Engineer: The target is an Exiguobacterium flagellar assembly protein FliH/type III secretion system HrpE domain-containing protein.

Target sequence: MISLSNVIKRQVVFDRTQRTIFHQTETEPVIETEPLVSYEEMMREGQAQLNQQQLLIEQQEQTRQAALEQERIRVLEEARQQGYEAGFQAGQQAGRIQFEQRIEETNQFSNRLEQMYAERIILMEDEMCALALQLTHQFLEQLHDTDEEALYQTIQQLILQFRDREKLIVYTSAEDFERVVLLDERLQTILGGSATISLRIDPELAARDFRIDSENGAITGGLSIGYQRLMEQLNEVVRDV

Starting minibinder: SSERHKQFIKTFGEFLEQNGYIQNKKETREFLDLFQELVDQNTKLPEEVKDDMREGIREQREAL

Folding the sequences together gives this model.
């Protein structure tokens, strides 16, 4: 800001040519009295004007300095307030973001842990079932001379789930077929001899598994299916406990 | 759980007996021996589960 008051102050100057007034002192004291009083009065009034201008300039400078100090205080207070508010808002936002990130990470970890646990339980149940099937097949191989009565009882239990039917097809595994053929006459009598029972091989059946087809539906049974039902019972018992 | 795995042995043995595949103590022992062998050879089940199964097998042998 350019201050014009300094330039104006320097333009108030008494002319040094005022000495022409005093140059007429060569002849008379009375004239001296008039010129001397007039010269002294002009100098006194000029000095008084300078003093008054100096006082006014000092008052204006004091007022300007006070206004600048108030503006400085106001700007500093505003800067302090804005800095505090900005820092507070930034801290709150940073804290919120970090907290939300931790919650999300914790939830994702919990979800993954639950999924891994569920997958492990399913795999364990599948492996226990596979072990039971392996045990079943190997134990039956050790028995080589499978008791024909056990085969008959298993098939009989399935056939008895039908009422007197005109036609049933009993599917066996390839391994069991020759022994089940030996039971044909006994199987024909299960429903009072009124049913026609045919024997077939299903290559997808495991040993000791059977399927009985009729016109109205089919039943599957035997060792593997009975074992799956037992596994389901065990799982239900564990859940209830 | 330990009880579920021990009951697995018993339930499976009872199923075979009810269906006529195990008819005497000799066949029960042969079943348990084969079961023990298959548990010991299994590499996919946790050792804790296999130990529970071994306990169930031991209990069934003692009941003979």
């Amino acid at each position: 800001m350019i201050s014009l008051s300094n330039v104006i102050k320097r333009q108030v100057v008494f002319d040094r040519t005022q000495r022409t007034i005093f140059h007429q002192t060569e002849t008379e004291p009375v004239i001296e009295t008039e010129p001397l009083v007039s010269y002294e009065e002009m100098m006194r009034e000029g000095q008084a004007q300078l003093n008054q201008q100096q006082l006014l300039i000092e008052q204006q400078e004091q007022t300007r300095q006070a206004a600048l100090e108030q503006e400085r205080i106001r700007v500093l207070e505003e800067a302090r307030q804005q800095g505090y508010e900005a820092g507070f808002q930034a801290g709150q936002q940073a804290g919120r973001i970090q907290f939300e990130q931790r919650i999300e990470e914790t939830n994702q970890f919990s979800n993954r842990l639950e999924q891994m646990y569920a997958e492990r339980i399913i795999l364990m149940e599948d492996e226990m079932c596979a072990l039971a099937l392996q045990l079943t097949h190997q134990f039956l191989e050790q028995l080589h001379d499978t008791d024909e009565e056990a085969l008959y009882q298993t098939i009989q239990q399935l056939i008895l789930q039908f009422r007197d039917r005109e036609k049933l097809i009993v599917y066996t595994s390839a391994e069991d077929f020759e022994r089940v053929v030996l039971l044909d006459e006994r199987l024909q009598t299960i429903l009072g001899g009124s049913a026609t029972i045919s024997l077939r091989i299903d290559p997808e059946l495991a040993a000791r598994d059977f399927r009985i087809d009729s016109e109205n539906g089919a039943i599957t049974g035997g060792l593997s299916i009975g074992y799956q039902r037992l596994m389901e019972q065990l799982n239900e018992v564990v859940r209830d406990v | 759980s330990s009880e579920r795995h021990k009951q697995f042995i018993k339930t499976f043995g009872e199923f075979l007996e009810q269906n006529g595949y195990i008819q005497n103590k000799k066949e029960t022992r042969e079943f348990l021996d084969l079961f023990q062998e298959l548990v010991d050879q299994n590499t996919k089940l946790p050792e804790e589960v296999k130990d529970d199964m071994r306990e169930g097998i031991r209990e069934q042998r003692e009941a003979l």

Analyst: Every structure and binding effect discussed here is computed rather than measured.

Engineer: What does Glu27→Ile do? The binder's Glu27, in helix 2, only grazes target Phe139 and Leu143.

Analyst: Predicted binding is unchanged, so the starting design stays. Isoleucine rests against both, but losses elsewhere may offset that.

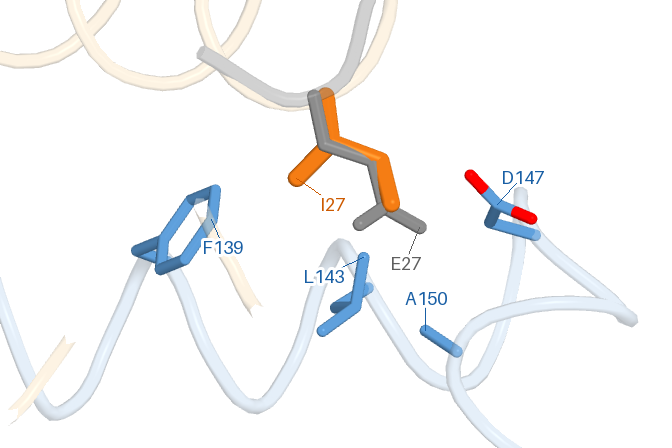
Glu27→Ile near target Phe139 and Leu143, with the old side chain gray, the new orange and target residues blue. These views use one predicted model apiece and draw its polar contacts as dashes; some don't hold up in repeat predictions, and the text doesn't count them.

Engineer: And Phe8→Leu/Gly20→Met? Phe8 in helix 1 contacts target Met128, Met231 and Leu234; loop residue Gly20 brushes target Ala150.

Analyst: This mutant scores level with the start and is set aside. The binder shifts, Leu8 meets target Glu125, Met128 and Val237, and Met20 finds no lasting partner.

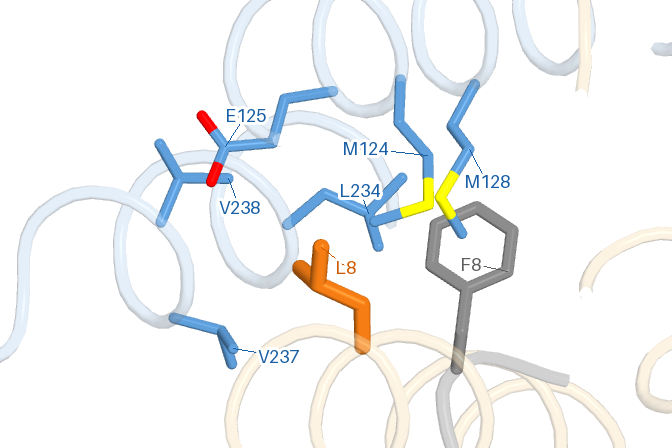
Phe8→Leu beside target Glu125, Met128 and Val237.

Engineer: What about Tyr21→Asp/Phe35→Ile? The loop's Tyr21 touches target Leu140 and Ala150; Phe35 in helix 2 touches target Leu131 and Leu135.

Analyst: Predicted affinity is far lower. No reliable binding arrangement emerges. Placing a charge against a nonpolar surface is a plausible cause, though the changes aren't separated.

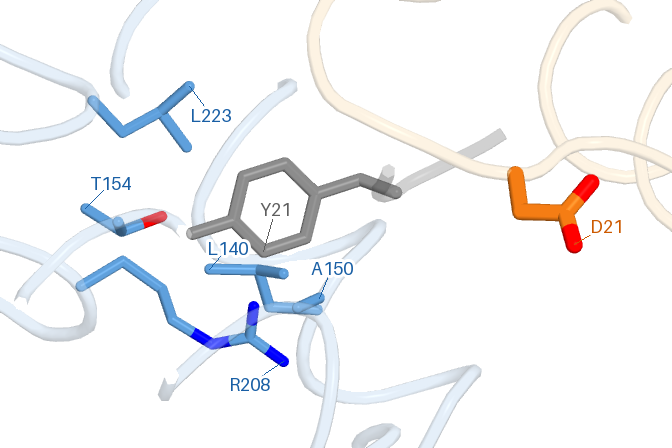
Tyr21→Asp overlaid on the earlier pose, near target Leu140 and Ala150.

Engineer: How does Glu30→Met/Lys44→Tyr fare? Glu30 in helix 2 skims target Phe139, and loop residue Lys44 lies against target Glu127.

Analyst: Predicted binding is about the same, so the pair isn't kept. Met30 reaches target Phe139, Gln142 and Leu143, while Tyr44 retains target Glu127. Binder Glu27 now approaches target Asp147, and their repulsion could cancel a packing gain.

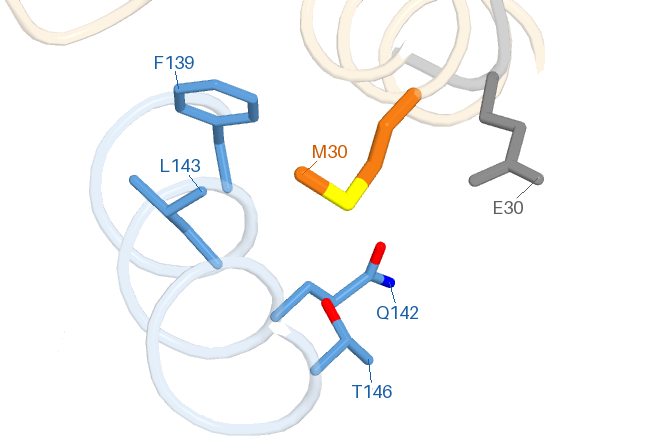
Glu30→Met beside target Phe139, Gln142 and Leu143.

Engineer: And Glu27→Gln/Glu30→Met? Both glutamates lightly touch target Phe139, and Glu27 also brushes target Leu143.

Analyst: The pair is predicted to improve binding, making this the best design so far. Met30 again covers target Phe139, Gln142 and Leu143; Gln27 leans on target Leu143 and hydrogen-bonds to Asp147. A neutral amide probably suits that acidic neighbor, letting the methionine's packing count.

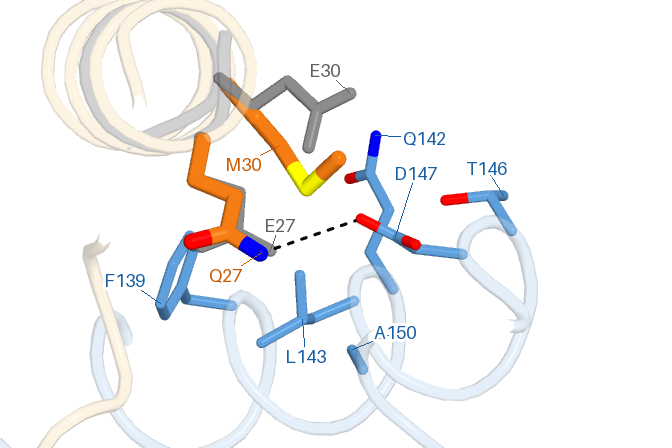
Glu27→Gln/Glu30→Met with target Phe139, Leu143 and Asp147.

Engineer: On that background, what about Phe15→Leu/Phe35→Ala? Phe15 in helix 1 meets target Leu230, Gln233 and Leu234, and Phe35 meets target Leu135.

Analyst: Predicted affinity is higher, and both changes carry forward. The smaller residues keep those partners, and binder Leu45 gains target Met128. Less bulk may let the helices settle, but neither change can be credited alone.

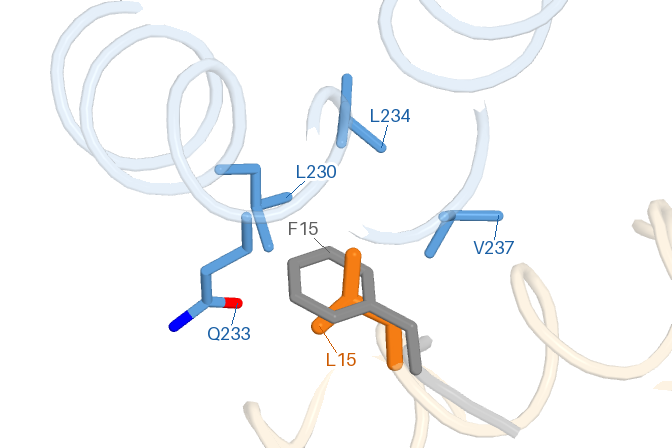
Phe15→Leu among target Leu230, Gln233 and Leu234.

Engineer: What follows from Phe12→Thr/Leu15→Tyr? In helix 1, Phe12 contacts target Ala132, Leu234 and Val237; Leu15 contacts target Leu230, Gln233 and Leu234.

Analyst: It scores alongside the best design so far, which stays. Thr12 makes only glancing contacts, and Tyr15 keeps target Leu230 and Gln233. The contacts don't explain why thinner packing is tolerated.

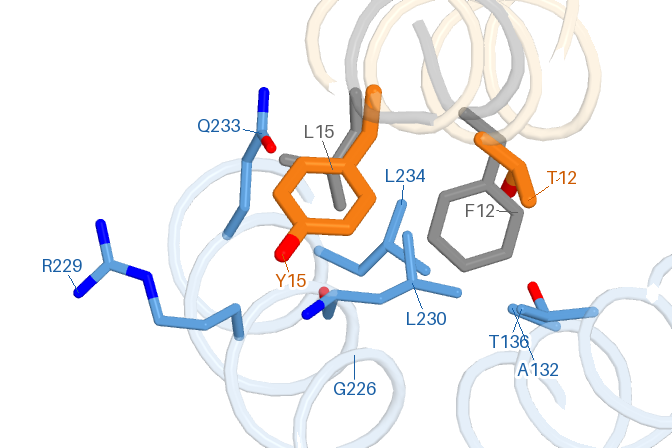
Phe12→Thr/Leu15→Tyr near target Ala132, Leu230 and Leu234.

Engineer: And His5→Tyr, where helix 1 rests on target Met128?

Analyst: Predicted binding is unchanged, so histidine remains. Tyrosine also lies on target Met128, suggesting either ring serves.

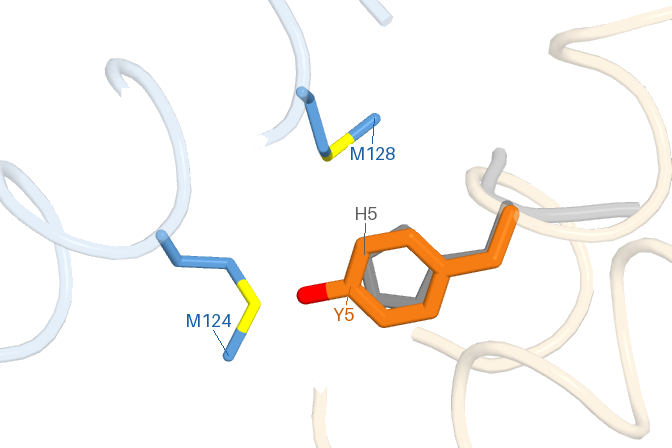
His5→Tyr beside target Met124 and Met128.

Engineer: What about Phe8→Leu alone? Phe8 now touches target Met128, Ala132 and Val238.

Analyst: This mutant scores far above the best design so far and replaces it. Leu8 retains only target Met128, so added contacts aren't the explanation. Perhaps it relieves crowding, a benefit that the different background or accompanying Gly20→Met could have masked earlier.

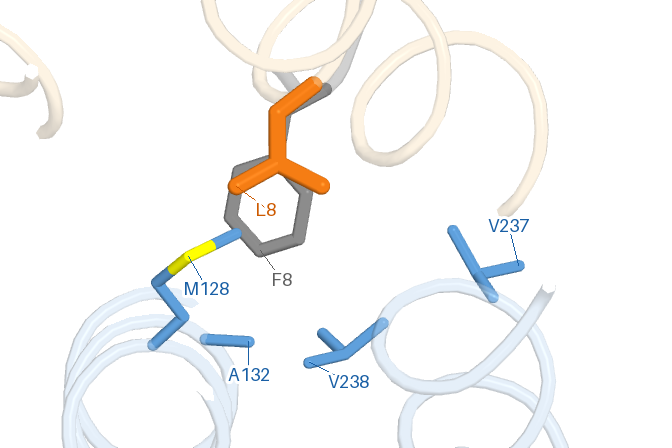
Phe8→Leu with target Met128, Ala132 and Val238.

Engineer: How about Asn19→Tyr/Asn42→Ser? Asn19 in helix 1 touches target Leu230 and hydrogen-bonds to Gln233; loop residue Asn42 hydrogen-bonds to target Glu127.

Analyst: Predicted binding is reduced. Tyr19 lies against target Arg229 and Leu230, while Ser42 has no stable contact. Both hydrogen bonds disappear, and either loss could matter.

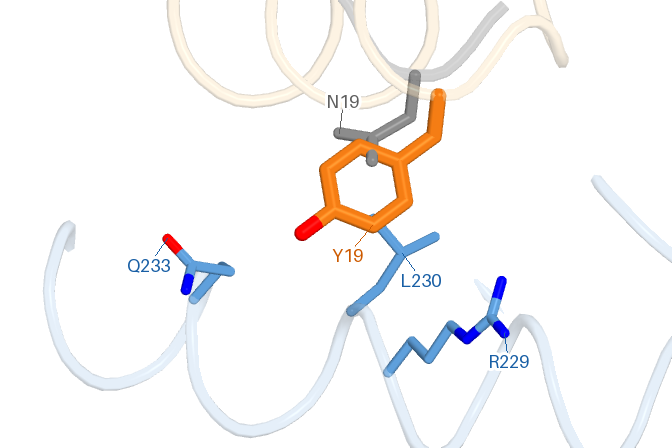
Asn19→Tyr near target Arg229, Leu230 and Gln233.

Engineer: And His5→Ile/Asn19→Phe? His5 sits against target Met124 and Met128, with Asn19 still on target Leu230 and Gln233.

Analyst: Together they are predicted to impair binding greatly. Ile5 merely grazes target Val241, and Phe19 contacts target Arg229, Leu230 and Gln233 without the hydrogen bond. Losing that bond and the packing on the methionines may both contribute.

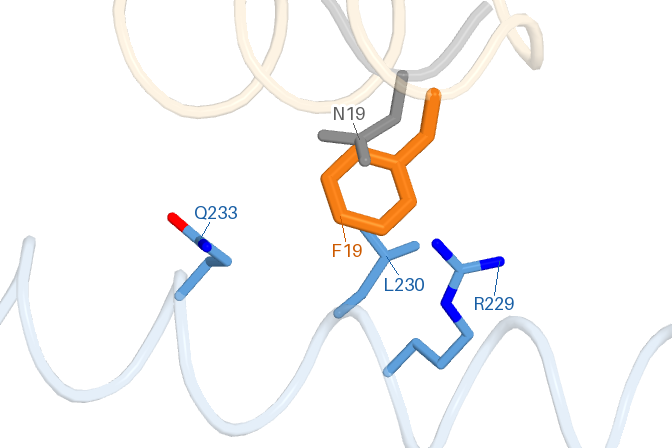
Asn19→Phe beside target Arg229, Leu230 and Gln233.

Engineer: What does Phe31→Asp do? This helix 2 ring lies on target Leu135 and Phe139.

Analyst: Predicted affinity is much lower. The binder can't be placed with confidence, probably because aspartate removes hydrophobic packing and is costly to bury.

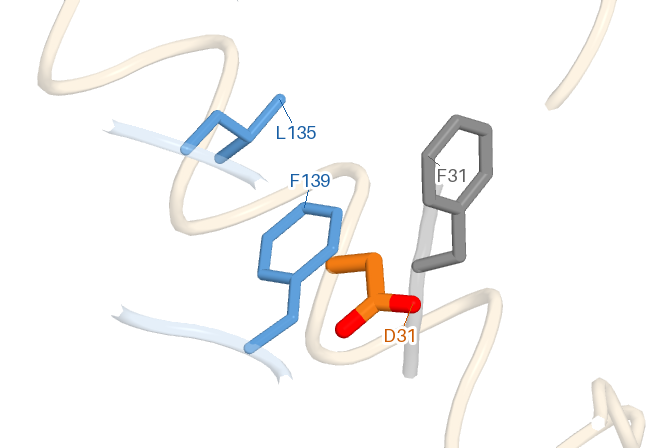
Phe31→Asp with target Leu135 and Phe139.

Engineer: And Ile22→Tyr, where the binder's loop meets target Phe139?

Analyst: It scores far below the best design so far. The binder moves, tyrosine hardly reaches target Phe139, and binder His5 loses target Met128. The larger ring may not fit.

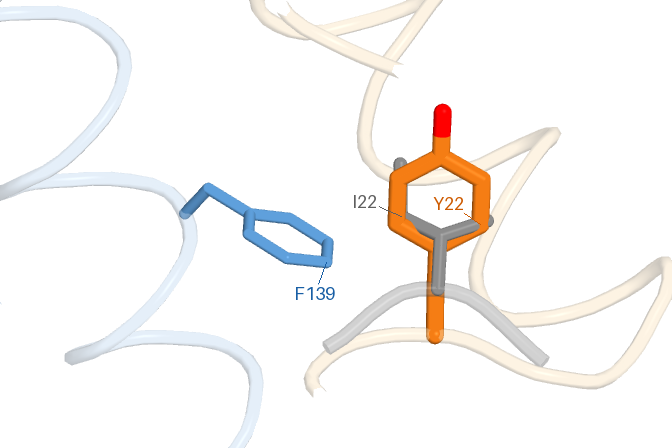
Ile22→Tyr beside target Phe139.

Engineer: What about Arg4→His/Tyr21→Phe? Arg4 in helix 1 touches target Val241; Tyr21 touches target Leu140, Leu143 and Leu230.

Analyst: Predicted binding is sharply reduced. His4 keeps target Val241, while Phe21 holds target Leu140 but trades the other leucines for Gly226. Losing either arginine's charge or tyrosine's hydroxyl could be responsible.

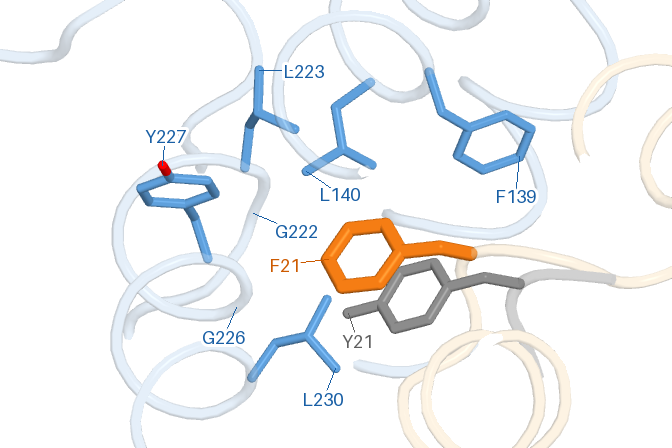
Tyr21→Phe near target Leu140, Gly226 and Leu230.

Engineer: And Asn19→Gln/Tyr21→Glu? Asn19 bonds to target Gln233, and Tyr21 covers those same leucines.

Analyst: This pair has far lower predicted affinity. Gln19 only brushes target Tyr227, and Glu21 skims target Gln157. Charge probably suits the leucine patch poorly, though the longer amide may also hurt.

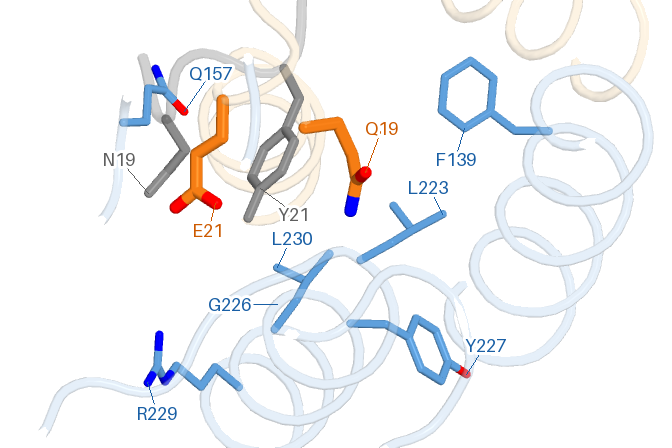
Asn19→Gln/Tyr21→Glu with target Gln157, Tyr227 and Leu230.

Engineer: How does Met53→Tyr fare? Met53 in helix 3 contacts target Met128 and Leu131.

Analyst: Predicted binding is essentially unchanged, and methionine stays. Tyrosine keeps both partners and apparently fits, although binder Leu8 and Leu45 lose target Met128.

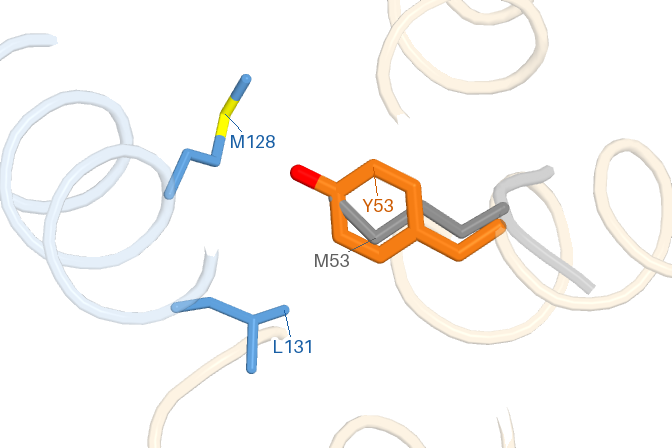
Met53→Tyr beside target Met128 and Leu131.

Engineer: Which design is best overall?

Analyst: The one carrying Phe8→Leu/Phe15→Leu/Glu27→Gln/Glu30→Met/Phe35→Ala. Its predicted binding is far better than the start's, and its interface is modelled with confidence.

Its sequence: SSERHKQLIKTFGELLEQNGYIQNKKQTRMFLDLAQELVDQNTKLPEEVKDDMREGIREQREAL

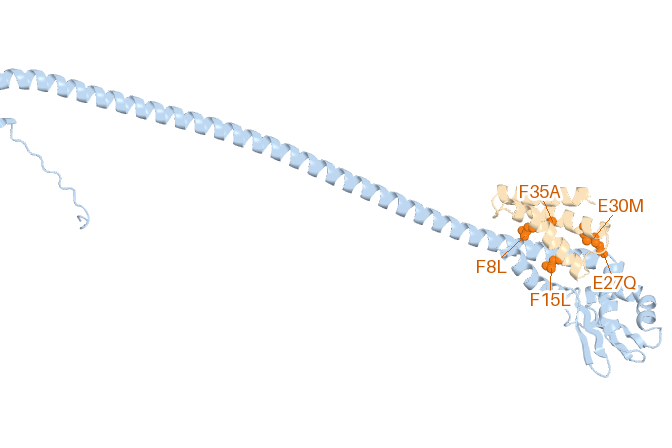
The final complex, with the target pale blue, the binder pale orange and side chains differing from the start as orange spheres.

Engineer: What does this target want from a binder?

Analyst: The predictions favor nonpolar packing without excess bulk. Leu8 against target Met128 has the clearest individual support, with Leu15 and Ala35 supported as a pair. Around target Leu135, Phe139 and Leu143, they favor the binder's aromatic Phe31, compact Ile22 and Met30 paired with neutral Gln27, which bonds to target Asp147.

On evidence from paired changes only, they also favor keeping Tyr21 on the target's leucine patch, and Asn19 and Asn42 as hydrogen-bond partners for target Gln233 and Glu127. Binder positions 5 and 53 accept tyrosine without gain. The predictions argue against an acid at 31, tyrosine at 22 and, less certainly, acids at 21 or aromatic rings at 19.